Side-chain replacements in a minibinder against a MIP18 family-like protein

Target sequence: MERDFLRDGREADDLSELEDGMVQVMRTIYDPEIPVPIWDLGLIYGWTIEDAPEADGKDVTVKMTLTAPNCPAAETLPAEVEQGVNALEGVAHAKIDLVFVPSYSMEMLSDEARLTLGFM

Starting binder sequence: SPEEARRARQASLRQELAARMKAIKAEGPSPEELERRSRETAAGMEDAFREAGVSPSTLEFLFEVYLHELLQ

Here is the predicted structure of the unmutated complex.
């Protein structure tokens, strides 16, 4: 199973229980300097979820980015996402695919993020 | 707590930057003048942001968000 939030948007009515849990994890993880969950920053580009070949549960790969390639969060956020997803029930293994293509754009911010940052 | 105070200072600085950029926009500058004057404003606040725990790269991100919203 594959999700591409750059193409399909992040408002999906058909998320599985595991996917709902993943979103909830991502809503608890914050950039260290930006007081907005990484989900609302638009840092999560998508994921793949497949049956683990040698264990019970799912292998999850999360494709994500950072607000800039050299930001202070470069080691912290991927590790937090990996740990949070790996702790979900039904996950055998989680890994992060950190990418910088396409480049992060502020158009990826949710309305909630814009409100929290104090502009709207 | 010290962490709550730090976050409050960061929020205050973000609000001040946004308010200053909105005030420039209200004067009716060209898009190029809006960006130039807003960038000067953000540059003048860099030390305050850094002392509050906000890196220059994060300040640039905030500036780009606010500028994008004003150019809509």
């Amino acid at each position: 199973m594959e999700r591409d939030f750059l193409r399909d948007g992040r408002e999906a009515d058909d998320l599985s229980e595991l996917e709902d849990g993943m979103v909830q994890v991502m809503r608890t993880i914050y950039d260290p300097e930006i007081p907005v969950p990484i989900w609302d920053l638009g840092l999560i580009y998508g994921w793949t979820i497949e049956d683990a070949p040698e264990a019970d549960g799912k292998d999850v790969t999360v494709k994500m980015t950072l607000t800039a390639p050299n930001c202070p969060a470069a080691e912290t956020l991927p590790a937090e996402v990996e740990q949070g997803v790996n702790a979900l029930e039904g996950v055998a293994h989680a890994k992060i695919d950190l990418v910088f293509v396409p480049s992060y754009s502020m158009e990826m911010l949710s309305d909630e993020a814009r409100l929290t940052l104090g502009f709207m | 707590s010290p962490e709550e105070a730090r976050r409050a200072r960061q929020a205050s600085l973000r609000q001040e930057l946004a308010a200053r950029m909105k005030a420039i926009k209200a004067e009716g500058p060209s898009p190029e003048e809006l960006e130039r004057r807003s960038r000067e404003t953000a540059a003048g606040m860099e030390d305050a942001f850094r002392e509050a725990g906000v890196s220059p790269s994060t300040l640039e991100f905030l500036f780009e968000v606010y500028l994008h919203e004003l150019l809509q």

The target was a MIP18 family-like domain-containing protein from the Bacteroidota/Chlorobiota group, and the binder had 72 residues. The site joined the target's Glu33, Ile34 and Pro35 loop to a largely hydrophobic surface including Met106, Leu109 and Phe119. The binder met it with helix 1, helix 3 and the loop residue Ser55. All structures and changes in binding were computed, and none was checked by experiment.

In the V65Y, Y66A, H68R variant, the binder's predicted hold on the target was stronger. In helix 3, Val65 had touched only the target's Leu109, whereas tyrosine spread from Met106 to Met120 and hydrogen-bonded to the Gly118 backbone. Ala66 gave up a hydrogen bond but stayed against the target's Phe119. Arg68 formed a salt bridge with the target's Glu107, while the binder's Glu69 lost its own to Arg114. Broader burial and the new charge pair probably outweighed the losses, and this became the working design.

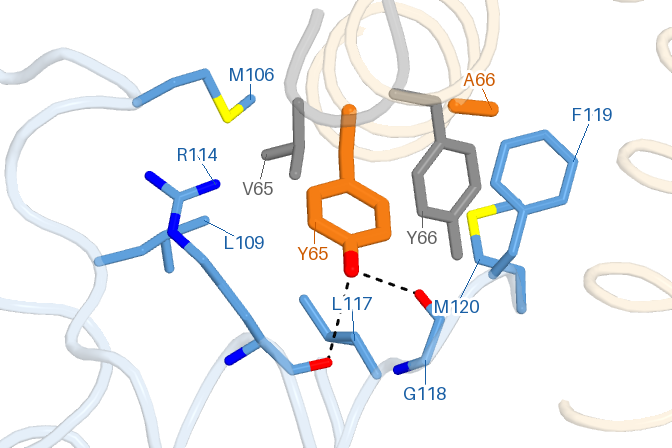
V65Y and Y66A near the target's Met106, Leu109 and Phe119, with old side chains gray, new ones orange and target residues blue. Only one of the repeated predictions is pictured each time, with dashes for its possible hydrogen bonds; a bond that most other predictions lack is treated as absent in the text.

With G53I and A66S, the modelled hold loosened sharply. The binder's loop residue Gly53 had grazed the target's Glu33, and Ala66 had rested on Phe119 and Met120. The variant could not be placed reliably, so contacts offered no explanation. Isoleucine may have restricted a loop that needed glycine's flexibility.

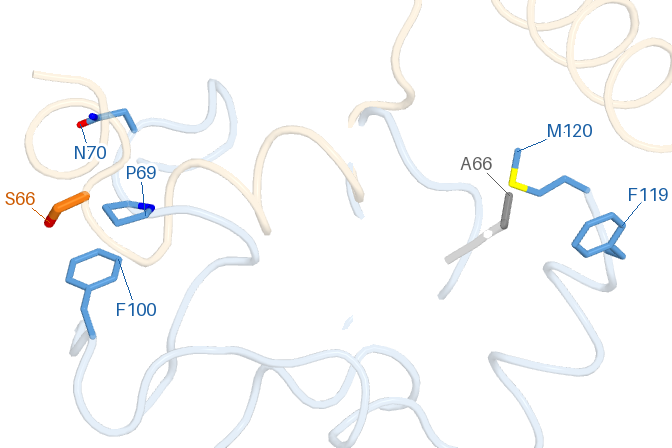
A66S near the target's Phe119 and Met120, with the variant laid onto the earlier pose.

Predicted affinity following R14W and Q15R turned out higher. In helix 1, Trp14 kept arginine's contact with the target's Pro35 and traded Met120 for Leu117. Gln15 had scarcely reached the target, but Arg15 hydrogen-bonded to its Thr116 backbone. The pose shifted, bringing the binder's Arg7 onto the target's Tyr30 and Pro35, and its Gln10 to the Pro32 backbone. The gain may have come from reseating the whole helix, and both replacements were carried forward.

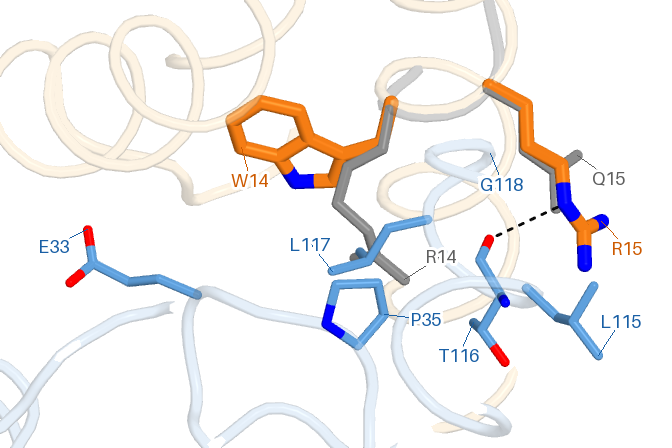
R14W and Q15R near the target's Pro35, Thr116 and Leu117, with the old binder laid onto the new pose.

According to the prediction, the R7W, A18L, K22R variant bound far worse than the working design. All these helix 1 positions kept their partners on the target: Tyr30 and Pro35 for residue 7, Gly118 and Phe119 for residue 18, and the Gly118 backbone for residue 22. The binder's Trp14 left the target's Pro35, but the contacts hardly explained so large a drop.

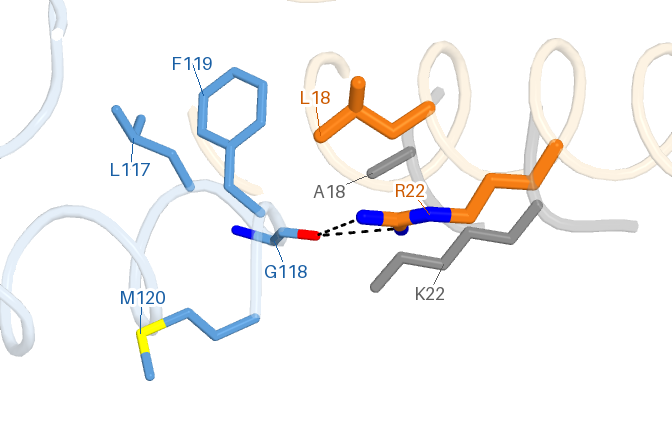
A18L and K22R near the target's Gly118 and Phe119.

R15T, T58S and Y65W rendered the modelled binder less sticky toward the target. Thr15 lost the hydrogen bond to the target's Thr116, and Ser58, in helix 3, kept its bond to Glu33 but left Ile34. Trp65 covered more hydrophobic surface, yet lacked the bond that tyrosine made to the target's Arg114 in the shifted pose. The wider coverage apparently did not repay these losses.

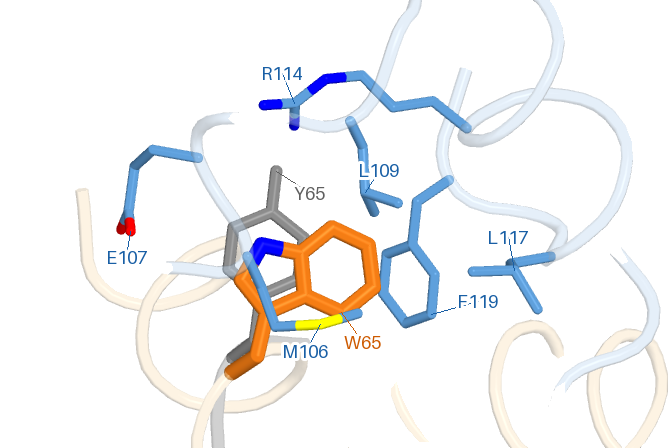
Y65W near the target's Met106, Arg114 and Phe119.

In the Q10E, L62Y variant, the predicted hold was much weaker. Glutamate lacks glutamine's amide donor, and Glu10 lost the bond to the target's Pro32 backbone along with contact to the like-charged Glu33. In helix 3, Leu62 had lain against the target's Ile34 and Met106, while tyrosine abandoned Ile34 for Leu117 and Phe119. Both replacements thus loosened contact with the same target loop.

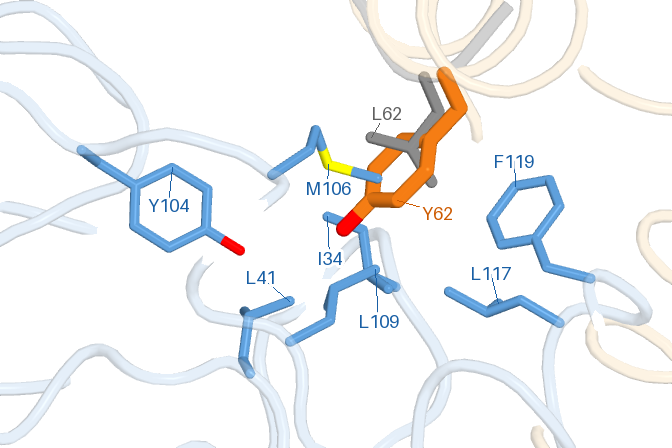
L62Y near the target's Ile34, Met106, Leu117 and Phe119.

With R7K, A18G and Y65M, the computed hold loosened greatly. Lys7 kept arginine's partners, but Gly18 no longer lay against the target's Phe119, and glycine also tends to destabilize helices. Met65 retained the target's Met106 while losing Phe119 and the Arg114 hydrogen bond. A restored salt bridge from the binder's Glu69 to that arginine seemingly could not compensate.

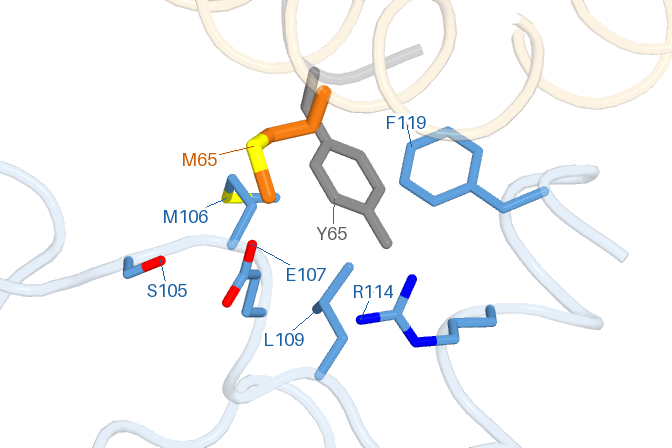
Y65M near the target's Met106, Arg114 and Phe119.

Predicted affinity following R7L, F61I and A66E was about the same, and the working design stood. Leu7 covered the target's Tyr30 and Pro35 as arginine had, suggesting that this contact needed no charge. In helix 3, Ile61 kept the target's Met106 but lost Tyr104, and Glu66 stayed against Phe119. Small opposing effects may have cancelled.

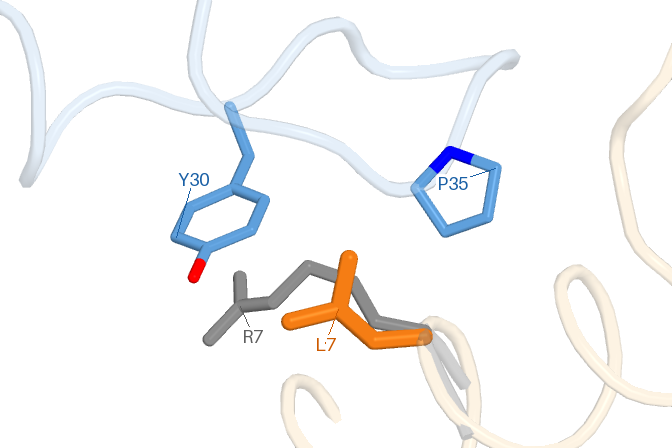
R7L beside the target's Tyr30 and Pro35.

According to the prediction, the M45F, T58M, E69L variant bound better and became the working design. Residue 45, in helix 2, had no lasting target contact before or after. Met58 surrendered threonine's hydrogen bond to the target's Glu33, but stayed against Glu33 and Ile34 and reached Thr67. Leu69 met the target's Phe119, where glutamate had made no stable contact. Added hydrophobic burial plausibly helped, although no replacement was tested alone.

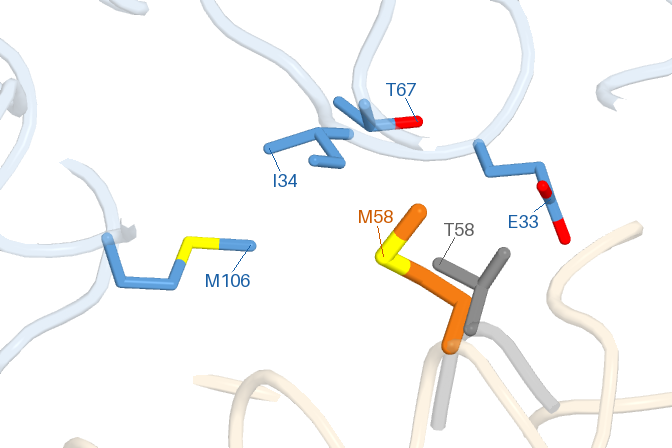
T58M near the target's Glu33, Ile34 and Thr67.

Q10W, R15S and K22H made the modelled binder far less sticky. Trp10 bonded to the backbone of the target's Glu33 instead of Pro32. Ser15 and His22 fell out of contact, losing the bonds that arginine and lysine had made to the target's Thr116, Gly118 and Met120 backbone, probably for lack of reach. The binder's Ala18 also came away.

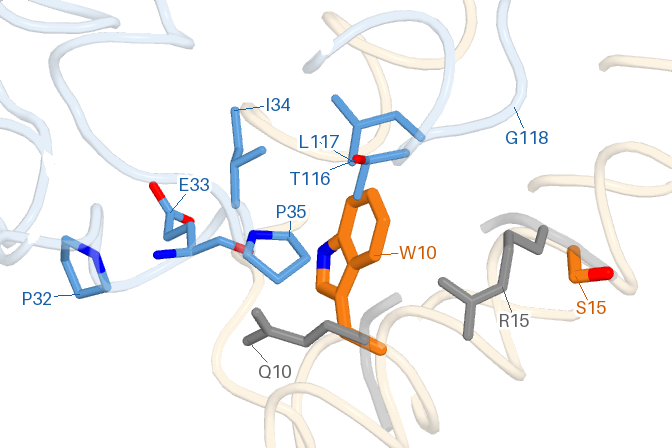
Q10W and R15S near the target's Pro32, Glu33 and Thr116.

In the R15H, M58A, L62S variant, the predicted hold was far weaker. His15 kept the bond to the target's Thr116 and added one to the Leu115 backbone. However, Ala58 lost the target's Ile34 and Thr67, and Ser62 only skimmed Ile34, Met106 and Phe119, which leucine had covered. Hollowing out this hydrophobic contact was the likely cost.

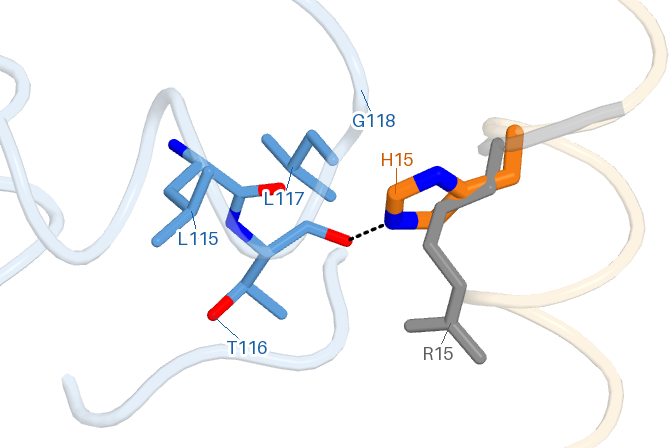
R15H beside the target's Leu115, Thr116, Leu117 and Gly118.

With R7Q and K22A, the modelled hold loosened. Gln7 kept the target's Tyr30 but lost Pro35. Ala22 could not replace lysine's hydrogen bonds to the target's Gly118 and Met120 backbone, so helix 1 gave up contact at both ends of its binding face.

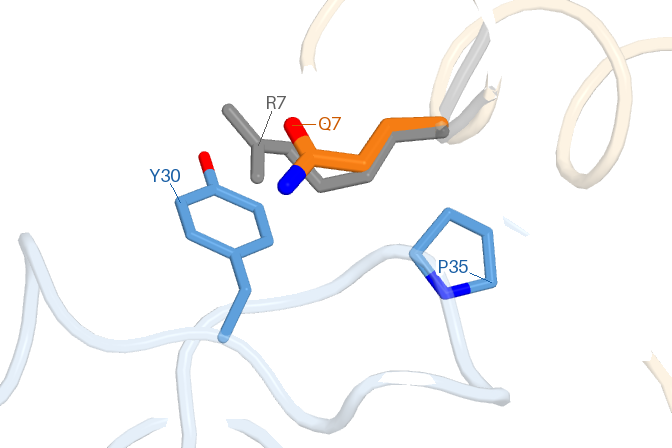
R7Q beside the target's Tyr30 and Pro35.

Predicted affinity following S55K and L62Y turned out much lower. Lys55 kept the loop's backbone bond to the target's Glu33 and replaced serine's side-chain bond with a salt bridge. Tyr62 bonded to the target's Leu117 backbone but again left Ile34, and the binder's Ala11 came off Pro35. New polar bonds apparently could not offset the disturbed fit.

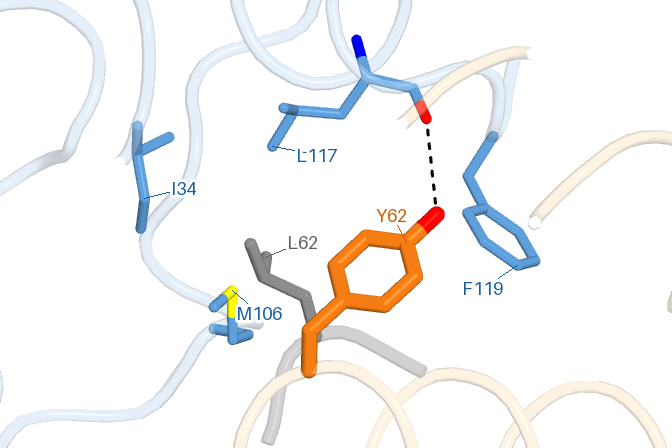
L62Y near the target's Ile34, Met106, Leu117 and Phe119.

According to the prediction, the R15N, L62W variant bound far worse than the working design. Asn15 preserved the bond to the target's Thr116. Trp62 kept the target's Ile34 and Met106 and traded Phe119 for Leu41, Tyr104 and Leu109. Meanwhile the binder's Met58 lost Ile34 and its Ala18 lost Phe119, suggesting that the large ring displaced other useful contacts.

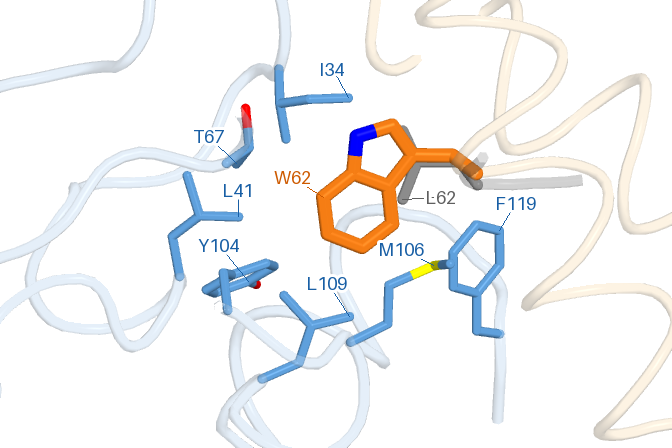
L62W among the target's Ile34, Leu41, Tyr104, Met106 and Leu109.

R7K, R15Y and V54A left the modelled binder less sticky, and its pose shifted. Lys7 moved from the target's Tyr30 and Pro35 to Pro32, while Tyr15 lay on Pro35 without arginine's bond to Thr116. Loop residue 54 grazed the target's Glu33 either way. The binder's Gln10 also lost its backbone partner, so helix 1 seemed less well seated.

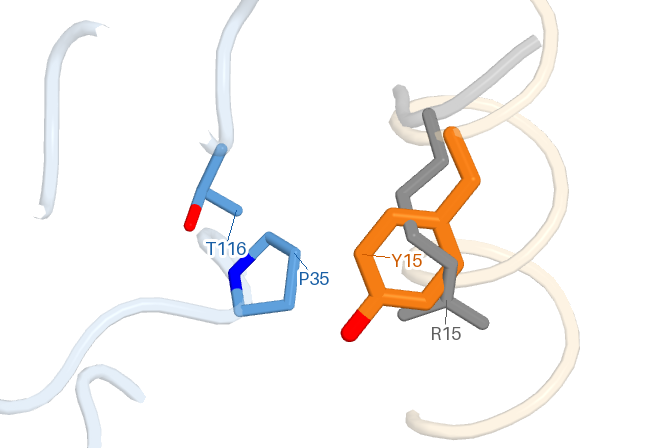
R15Y near the target's Pro35 and Thr116, with the old binder laid onto the new pose.

In the R6K, R15P, M58L variant, the predicted hold was weaker. Residue 6 of helix 1 remained at the fringe, by the target's Pro32. Pro15 touched the target's Leu117 but lost the Thr116 bond, and proline can distort a helix. Leu58 kept the target's Glu33 and Ile34 without matching methionine's reach to Thr67.

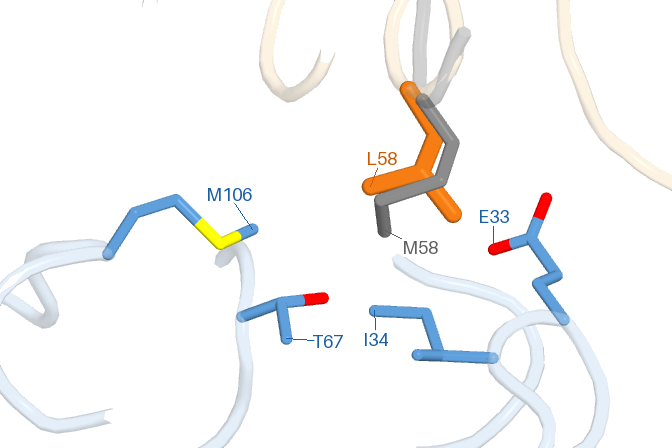
M58L near the target's Glu33, Ile34 and Thr67.

With Q10G, A18Q and G53M, the computed hold loosened drastically, and no trustworthy complex emerged to explain why. Glycine removed the side chain with which Gln10 had engaged the target's Pro32, Glu33 and Pro35, and glutamine enlarged residue 18 against Gly118 and Phe119. Both variants replacing the binder's Gly53 lacked a reliable pose, though each carried other changes.

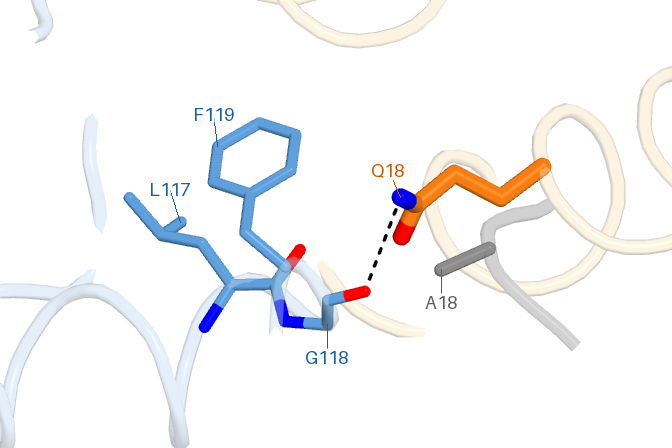
A18Q near the target's Leu117, Gly118 and Phe119.

Predicted affinity following R15Q and A18Q turned out lower. Gln15 kept the bond to the target's Thr116 and added one to Leu115, while Gln18 kept alanine's contacts and bonded to the Leu117 and Gly118 backbone. The binder's Lys22 lost its bond to the target's Met120, and its Tyr65 left Leu109. The added bonds may not have repaid these losses and the cost of burying polar groups.

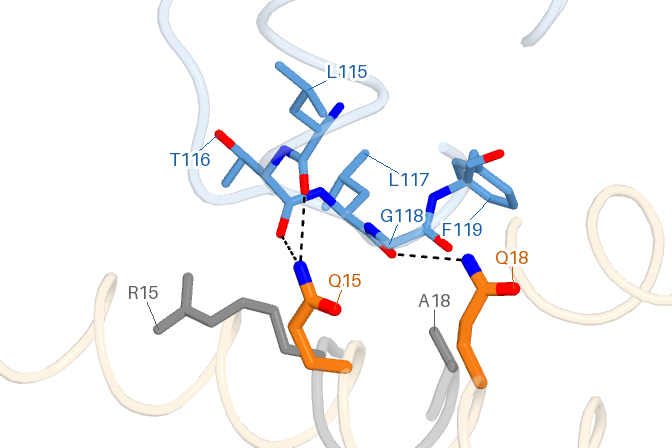
A18Q and R15Q along the target's Leu115 to Phe119 stretch.

According to the prediction, the R7H, A11L, L62Y variant bound far worse than the working design. His7 kept the target's Tyr30 and Pro35, and Leu11, in helix 1, added Thr116 to alanine's Pro35 contact. Tyr62 once more lost the target's Ile34, and the binder's Trp14 left Phe119. The recurring pattern implicated tyrosine, without isolating it.

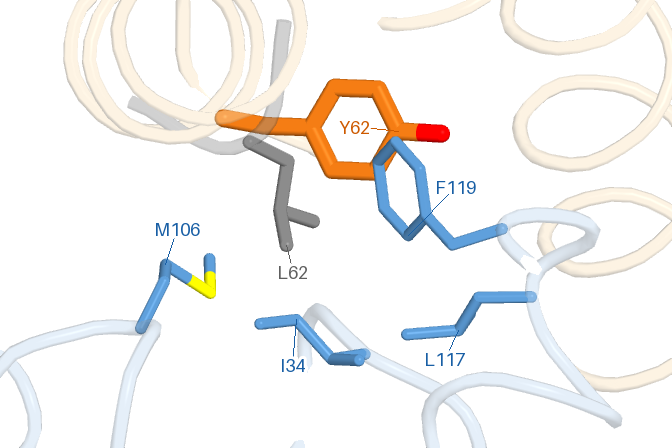
L62Y beside the target's Ile34, Met106, Leu117 and Phe119.

The best design overall carried R14W, Q15R, M45F, T58M, V65Y, Y66A, H68R and E69L. It was predicted to bind far better than the starting binder, with a confidently modelled interface.

Final binder sequence: SPEEARRARQASLWRELAARMKAIKAEGPSPEELERRSRETAAGFEDAFREAGVSPSMLEFLFEYALRLLLQ

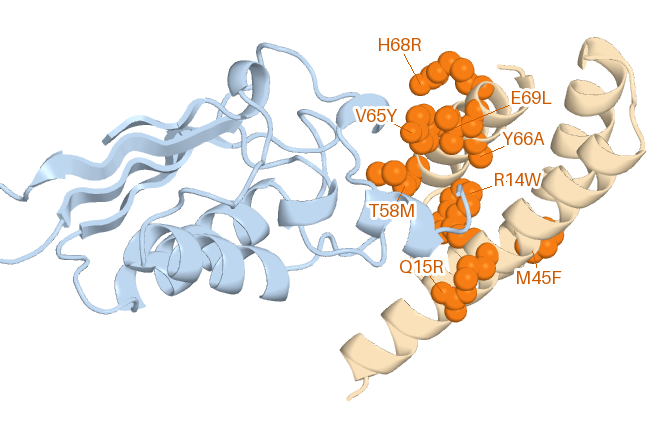
The final complex, with the target pale blue, the binder pale orange and side chains that differ from the start as orange spheres.

Because replacements came in groups, the preferences at single positions remained inferences. On helix 3, the predictions favored a fitted hydrophobic face: a long, flexible Met58 reaching the target's Ile34 and Thr67, a medium-sized Leu62 spanning Ile34, Met106 and Phe119, and Leu69 against Phe119. Tyr65 offered both a ring for the target's Met106 and Phe119 and a hydroxyl for Arg114, while the positive Arg68 complemented its Glu107. Binder positions 61 and 66 appeared to allow some variation.

On helix 1, the predictions favored an aromatic Trp14 against the target's Leu117 and Phe119, small alanines at 11 and 18, and arginine or leucine at 7 over Tyr30 and Pro35. Gln10, Arg15 and Lys22 supplied hydrogen-bond donors to the target's backbone, and Ser55 in the loop held its Glu33. The predictions argued against an aromatic or small polar residue at binder position 62, enlarging or removing the side chain at 18, and replacing Gln10, Arg15, Lys22 or Gly53, even where a substitute made new contacts of its own.